# Nanobody substitutions at the interface with RsfS

The target was ribosomal silencing factor RsfS from Tissierellia.

Target sequence: MANLQEQIQAITQACQDKKASDIDVLPVGKMTSLTEYFVLASGNSTAQVDAIADAVIEKMEDLGIEPSHRQGQREARWIVLDFGDVIVHIFHREERDYYGLERLWKKDREEDHEED

Starting nanobody, numbered sequentially along the chain: QVQLVESGGGLVQPGGSLRLSCVDSRSLSRYNPYNWYRQAPGKERELVAALIVFDIPKYADSVKGRFTISRDNAKNTVYLQMRDLKPEDTAVYYCNLRRPGSRAESPWGQGTQVTVSS

Computed backbone of the complex, before any changes:
Amino acid sequence: MANLQEQIQAITQACQDKKASDIDVLPVGKMTSLTEYFVLASGNSTAQVDAIADAVIEKMEDLGIEPSHRQGQREARWIVLDFGDVIVHIFHREERDYYGLERLWKKDREEDHEED
Amino acid sequence: QVQLVESGGGLVQPGGSLRLSCVDSRSLSRYNPYNWYRQAPGKERELVAALIVFDIPKYADSVKGRFTISRDNAKNTVYLQMRDLKPEDTAVYYCNLRRPGSRAESPWGQGTQVTVSS
Repeated sequence: MANLQEQIQAITQACQDKKASDIDVLPVGKMTSLTEYFVLASGNSTAQVDAIADAVIEKMEDLGIEPSHRQGQREARWIVLDFGDVIVHIFHREERDYYGLERLWKKDREEDHEED
Repeated sequence: QVQLVESGGGLVQPGGSLRLSCVDSRSLSRYNPYNWYRQAPGKERELVAALIVFDIPKYADSVKGRFTISRDNAKNTVYLQMRDLKPEDTAVYYCNLRRPGSRAESPWGQGTQVTVSS
């Protein structure tokens, strides 16, 4: 089975191939025991969001890995693909900030890591 | 249509503790954010705590360090453990959820009243 670095590289490459924007890899293992990374990506339309999700699934299938859960692809506003240690979140850009995922991570950095 | 039911509120002295419950008649999902809000008289409803996806907790600054959000999948329940309660925590507390792929949040329930007074 492909290691975690290979999985993240395949996912981010699939996102790049479909011209996703705002691709972020977030190490969330300190925030939860349920997974290690989120990969976030955005599309400008529901069609692009759907295509990004399909590309991620296909790329991971080439590594012999199927998602254990996938949700939201019909609406293509926020799609979740669960690959175990990596969870992929694909947003329509209008939804990207609603849940504050990167803002939560950025806030922790500002308080714990970077000083002004 | 969504069946989230809040309970566990009550009258408590300053410094006291309460644990609120939010029961989902369906099963809980790690893929759904679960939120606790509160609304004090004359104020707008405000987010207090959330389990963002995969049990990542988020807290309003006013409650950080005093409140803890958690869940118990076997009981289909999200908890808000409140400690060191203050008069300004007095409010009706509500829970809701939102699923990936849906813009709509669950309908607001009746909430549960928390009153902190001597």

All structures and binding effects here are computed estimates that experiments would have to confirm.

## CDR1 near the target's Asp82

Trial 1 put glutamine in place of the binder's Tyr31 (CDR1) and leucine in place of Asp55 (CDR2). Tyr31 had rested against the target's His69, Val80 and Asp82, hydrogen-bonding to the last, while Asp55 met target Leu34. Predicted engagement faded relative to the starting design, which remained the reference. No reliable binding arrangement emerged.

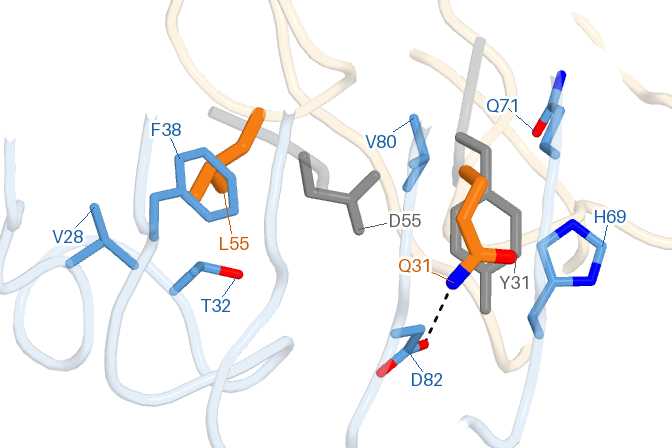
Glutamine 31 and leucine 55, with target residues including His69, Val80 and Asp82 (old side chains gray, new orange, target blue). Only one of the repeated predictions is pictured each time, with dashes for its possible hydrogen bonds; some don't hold up in repeat predictions, and the text doesn't count them.

Trial 2 combined asparagine in place of Tyr31 with lysine in place of Arg103, a CDR3 residue that grazed target Glu95. The result was a weaker predicted binder with an uncertain position. Asparagine can hydrogen-bond but may be too short to replace the ring.

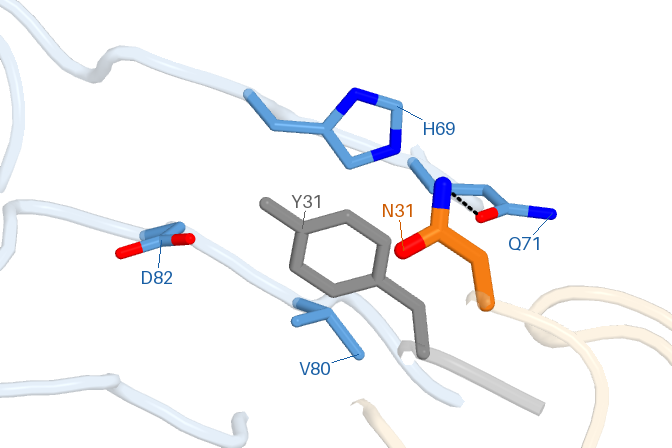
Asparagine 31, with target His69, Gln71, Val80 and Asp82.

Trial 3 used methionine in place of Tyr31 and aspartate in place of CDR3's Ser102, which had no persistent target contact. The variant was predicted to bind worse and could not be placed reliably. Methionine offers nonpolar bulk but no hydroxyl for target Asp82.

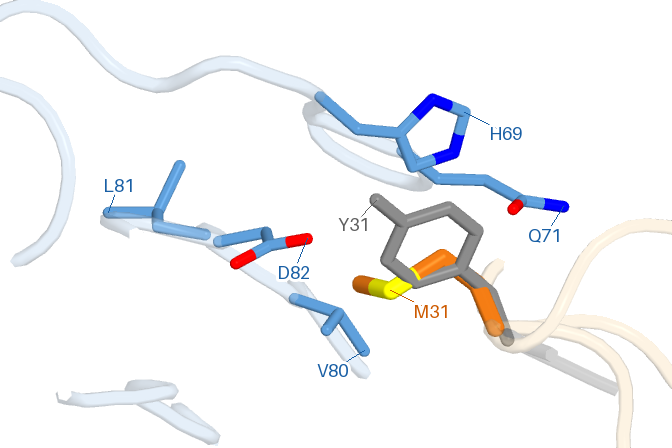
Methionine 31, with target His69, Val80 and Asp82.

Trial 4 introduced arginine in place of Tyr31 and asparagine in place of Gly101 (CDR3), whose backbone hydrogen-bonded to that of target Trp78. The predicted effect was unfavorable, and the complex was again poorly defined. A positive charge might suit target Asp82, but it did not rescue this pair.

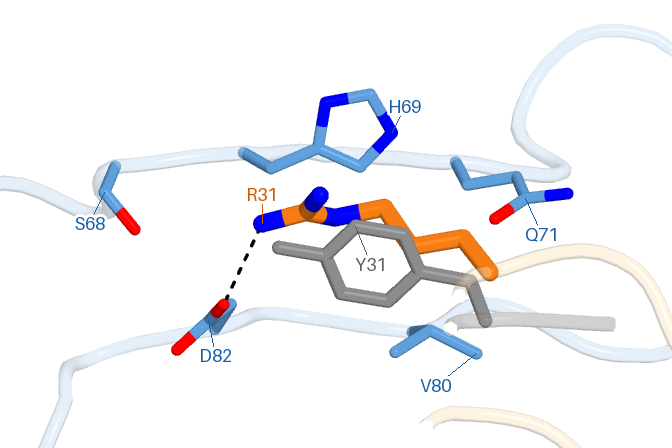
Arginine 31, with target Ser68, His69, Val80 and Asp82.

## CDR2 and CDR3 against the target's nonpolar residues

Trial 5 put methionine in place of Phe54 (CDR2) and lysine in place of Arg98 (CDR3). Phe54 had contacted target Leu34, Thr35, Phe38 and Ile87, with a backbone hydrogen bond to Thr32. Arg98 had formed a salt bridge with target Glu95 and hydrogen bonds with Tyr98 and Tyr99. The pair raised predicted binding potency, and the variant became the reference. Met54 kept all but the Phe38 contact, while Lys98 lay against both tyrosines without the polar bonds. These losses did not explain the gain.

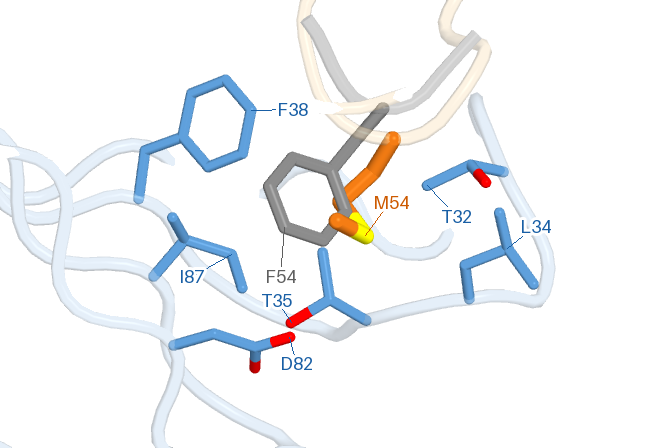
Methionine 54, with target Thr32, Leu34, Thr35, Phe38 and Ile87.

Trial 6 tested methionine in place of Lys98, beside those two target tyrosines. This was predicted to leave the binder holding far less tightly, with no dependable arrangement. Methionine is similarly long but neutral, suggesting that the charge shared by lysine and arginine mattered.

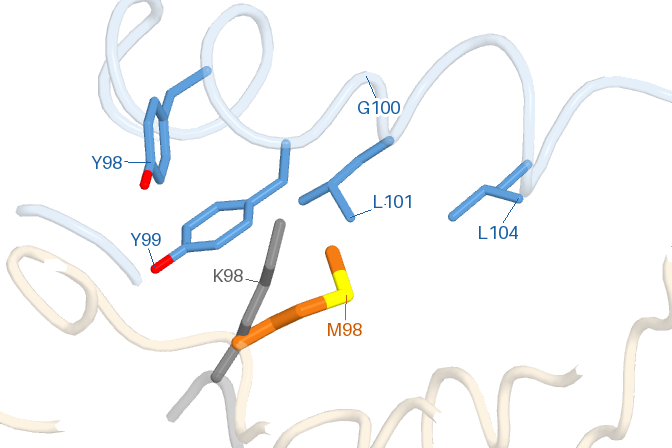
Methionine 98, with target Tyr98, Tyr99 and Leu101.

Trial 7 introduced leucine in place of Ile52, a CDR2 residue touching target Leu101. Modelled engagement intensified, and the substitution was carried forward. Leu52 kept the same partner, so its different branching may simply have fitted this nonpolar surface better.

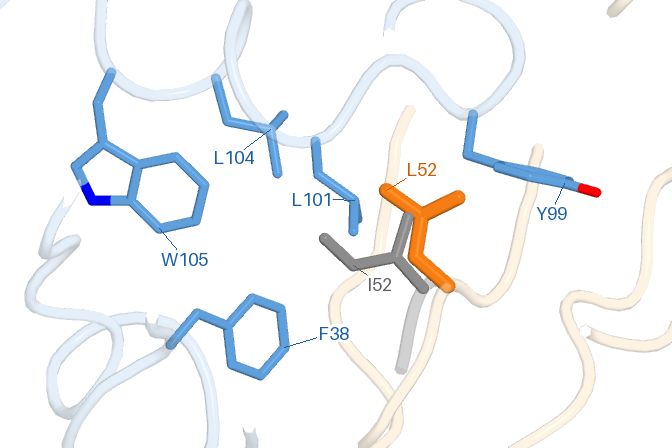
Leucine 52, with target Phe38, Leu101, Leu104 and Trp105.

## Contacts around the target's Trp78

Trial 8 paired leucine in place of Tyr31, then touching target His69 and Asp82, with asparagine in place of Gly101, the backbone partner of target Trp78. The design ended up a far weaker predicted binder and could not be positioned reliably. Leucine cannot donate a side-chain hydrogen bond, and asparagine may have distorted the glycine's loop.

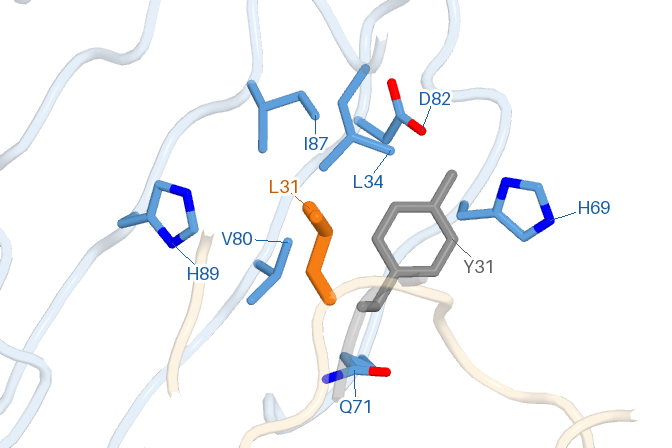
Leucine 31, with target His69, Val80 and Asp82.

Trial 9 put phenylalanine in place of Met54, in the patch around target Leu34, and tyrosine in place of Pro100 (CDR3), which lay against target Gln71, Trp78 and Val80. The variant was expected to bind much worse. Phe54 kept the patch contacts and added Asp82, but Tyr100 moved to target Tyr98 and Tyr99. The binder's Gly101 and Glu105 lost their hydrogen bonds to target Trp78 and Tyr98, respectively. This suggested a displaced CDR3, although neither substitution was isolated.

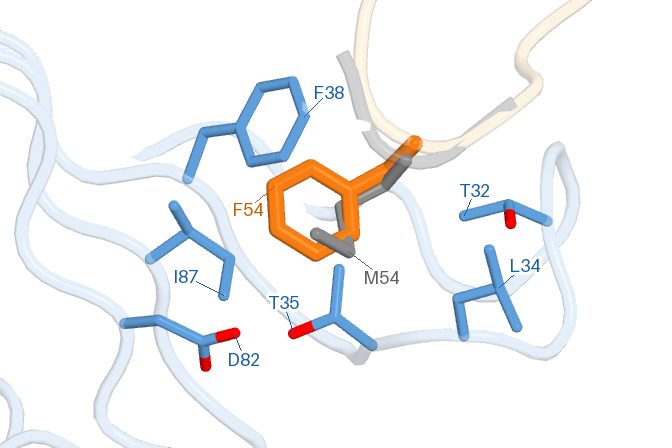
Phenylalanine 54, with target Leu34, Phe38, Asp82 and Ile87.

Trial 10 used tyrosine in place of Arg103, which now formed a salt bridge with target Glu95 but sat near the like-charged Arg77. The predicted effect was about neutral, and the reference stood. Tyr103 made no lasting contact, so losing both attraction and repulsion may have evened out.

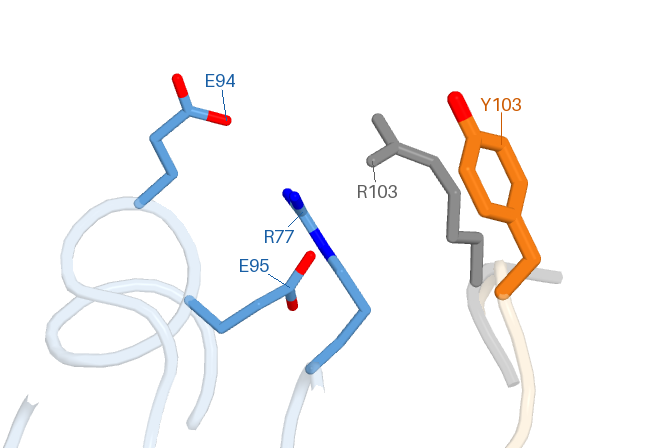
Tyrosine 103, with target Arg77, Glu94 and Glu95.

## CDR1 and CDR2 from the target's Met31 to Tyr99

Trial 11 combined proline in place of Tyr31, the hydrogen-bond donor to target Asp82, with valine in place of Pro57 (CDR2), which brushed target Met31. The pair rendered the binder far less potent in the prediction, and its placement was uncertain. Besides removing the ring and hydroxyl, the changes could have reshaped both loops.

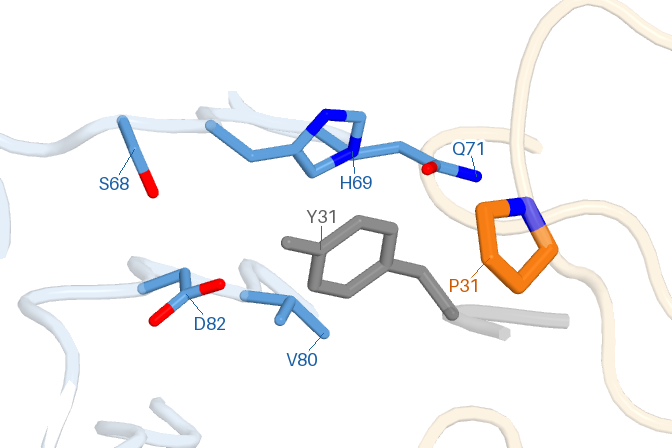
The proline 31 variant laid onto the earlier design's pose, with target His69, Val80 and Asp82.

Trial 12 put asparagine in place of Arg30 (CDR1) and serine in place of Asp55, both of which leaned on target Leu34. Computed binding was less tight. Both new residues only skimmed Leu34, and Ser55 also grazed target Met31. The shorter polar side chains may have covered the leucine poorly.

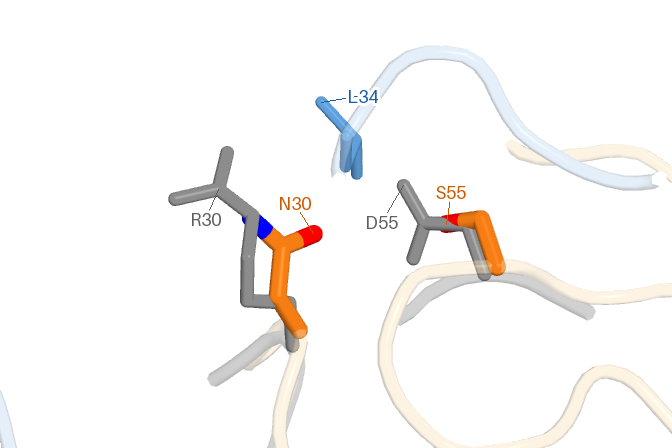
Serine 55 and asparagine 30, with target Leu34.

Trial 13 tested lysine in place of Pro33, a CDR1 residue resting on target Trp78. Predicted engagement faded sharply, and no trustworthy complex formed in the model. A long, charged side chain probably suited this aromatic site poorly.

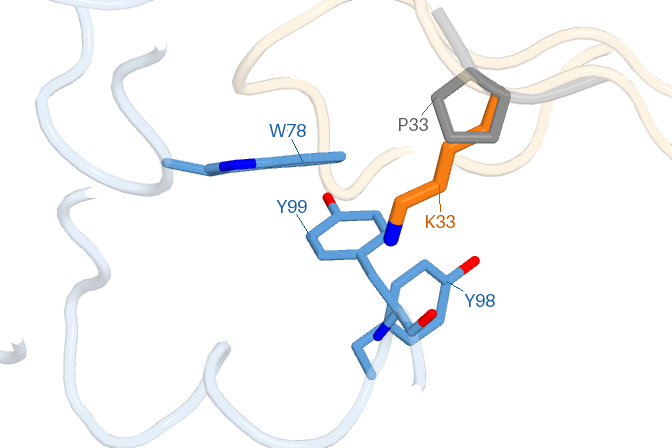
The lysine 33 variant laid onto the earlier design's pose, with target Trp78, Tyr98 and Tyr99.

Trial 14 introduced methionine in place of Arg30, beside target Leu34, and isoleucine in place of Pro33, beside target Trp78. This gave a stronger predicted binder and a new reference. Ile33 met target Trp78 and Tyr99, while Met30 only brushed Leu34 and Asp82. The binder's Leu52 and Arg103 gained contacts with target Leu104 and Glu95, respectively, although its Asn32 lost a hydrogen bond to target Gln71. Added nonpolar contact plausibly helped, but neither substitution could be credited alone.

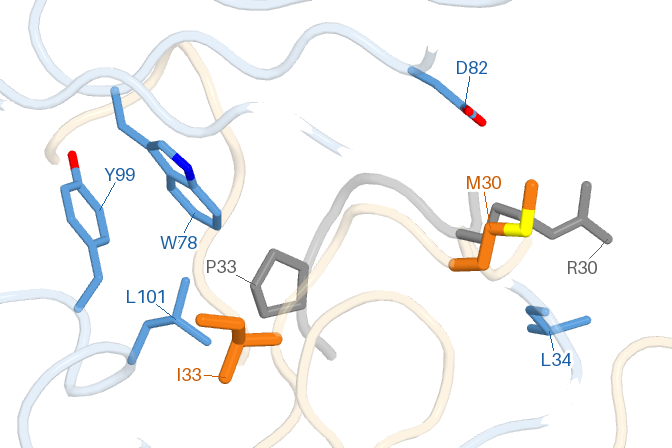
Isoleucine 33 and methionine 30, with target Leu34, Trp78, Asp82 and Tyr99.

## The periphery and center of the interface

Trial 15 used aspartate in place of Tyr59 (CDR2), which had no regular target contact, and glutamate in place of Arg99 (CDR3), which lightly touched target Gln71, Trp78 and Tyr99. The variant was predicted to bind better, and both substitutions were kept. Asp59 made no stable contact, and Glu99 grazed Gln71 and Trp78. The binder's Ile56 reached target Trp105, while its Arg103 lost close packing with target Glu95. The contacts offered no clear cause, so the effect may have been indirect.

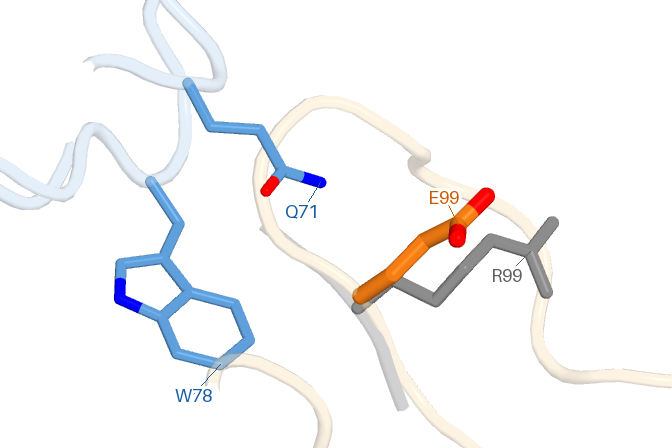
Glutamate 99, with target Gln71 and Trp78.

Trial 16 put tyrosine in place of Ile33, against target Trp78, and valine in place of Met54, against target Leu34, Thr35, Phe38 and Ile87. The predicted effect was strongly unfavorable. Tyr33 added contacts with target Tyr99 and Leu101, while Val54 settled against Thr32 and lost Thr35 and Ile87. Valine may have been too short, tyrosine too bulky, or both.

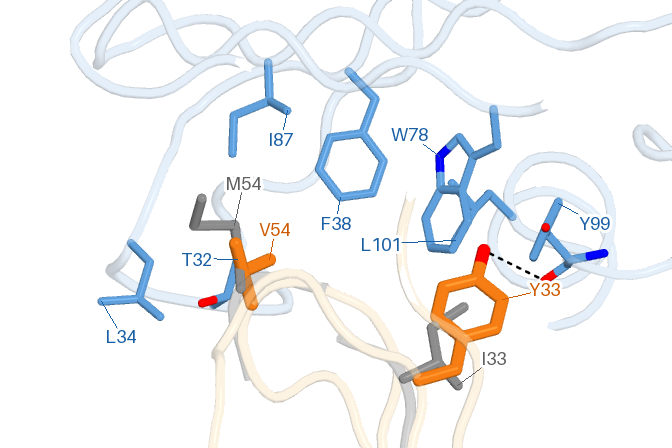
Valine 54 and tyrosine 33, with target Leu34, Phe38, Trp78, Ile87 and Tyr99.

Trial 17 tested lysine in place of Arg103, which lay against target Arg77 and formed a salt bridge with Glu95. Predicted potency was essentially unchanged, and the reference was retained. Lys103 only brushed target Tyr98, again suggesting that arginine's attraction and repulsion roughly cancelled.

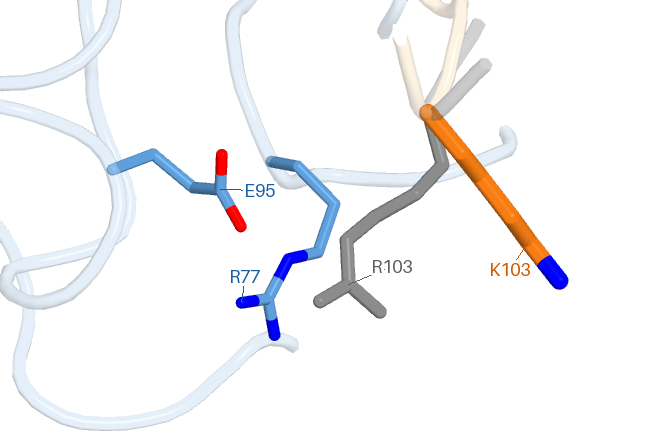
Lysine 103, with target Arg77 and Glu95.

## The resulting interface

The best design came from trial 15 and was predicted to bind far better than the start, with a confidently modelled interface. It carried the substitutions Met30, Ile33, Leu52, Met54, Asp59, Lys98 and Glu99.

Final sequence: QVQLVESGGGLVQPGGSLRLSCVDSRSLSMYNIYNWYRQAPGKERELVAALLVMDIPKDADSVKGRFTISRDNAKNTVYLQMRDLKPEDTAVYYCNLKEPGSRAESPWGQGTQVTVSS

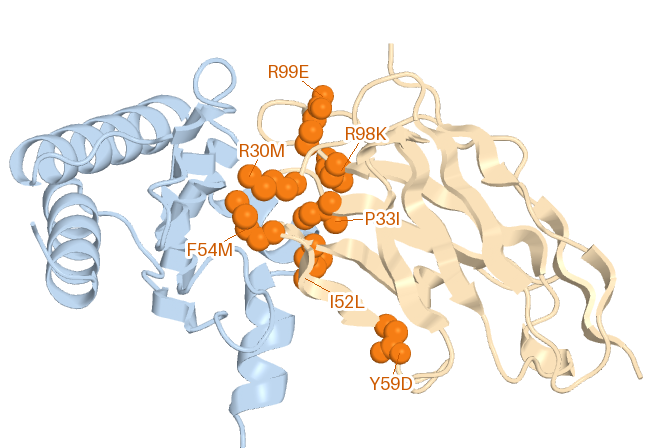
The whole final complex, with the target pale blue, the binder pale orange and side chains differing from the start as orange spheres.

The predictions favored nonpolar binder residues of suitable size at the center: Ile33 against target Trp78, Leu52 against Leu101, and Met54 reaching Leu34, Thr35, Phe38 and Ile87. The binder's untested Val53 and Ile56 also covered target Phe38.

Around this core, the models favored Tyr31 for its ring and its hydrogen bond to target Asp82. Every variant replacing it ranked lower, though each carried a second substitution. They also favored a positive residue at binder position 98, beside target Tyr99, and keeping Pro100 and Gly101, which held CDR3 against target Trp78. Position 103 tolerated arginine, lysine or tyrosine.

The clearest choices to avoid were lysine at binder position 33 and methionine at 98. Paired substitutions also argued, less directly, against tyrosine at 33 or 100, valine at 54, asparagine at 101, and short polar residues at both 30 and 55.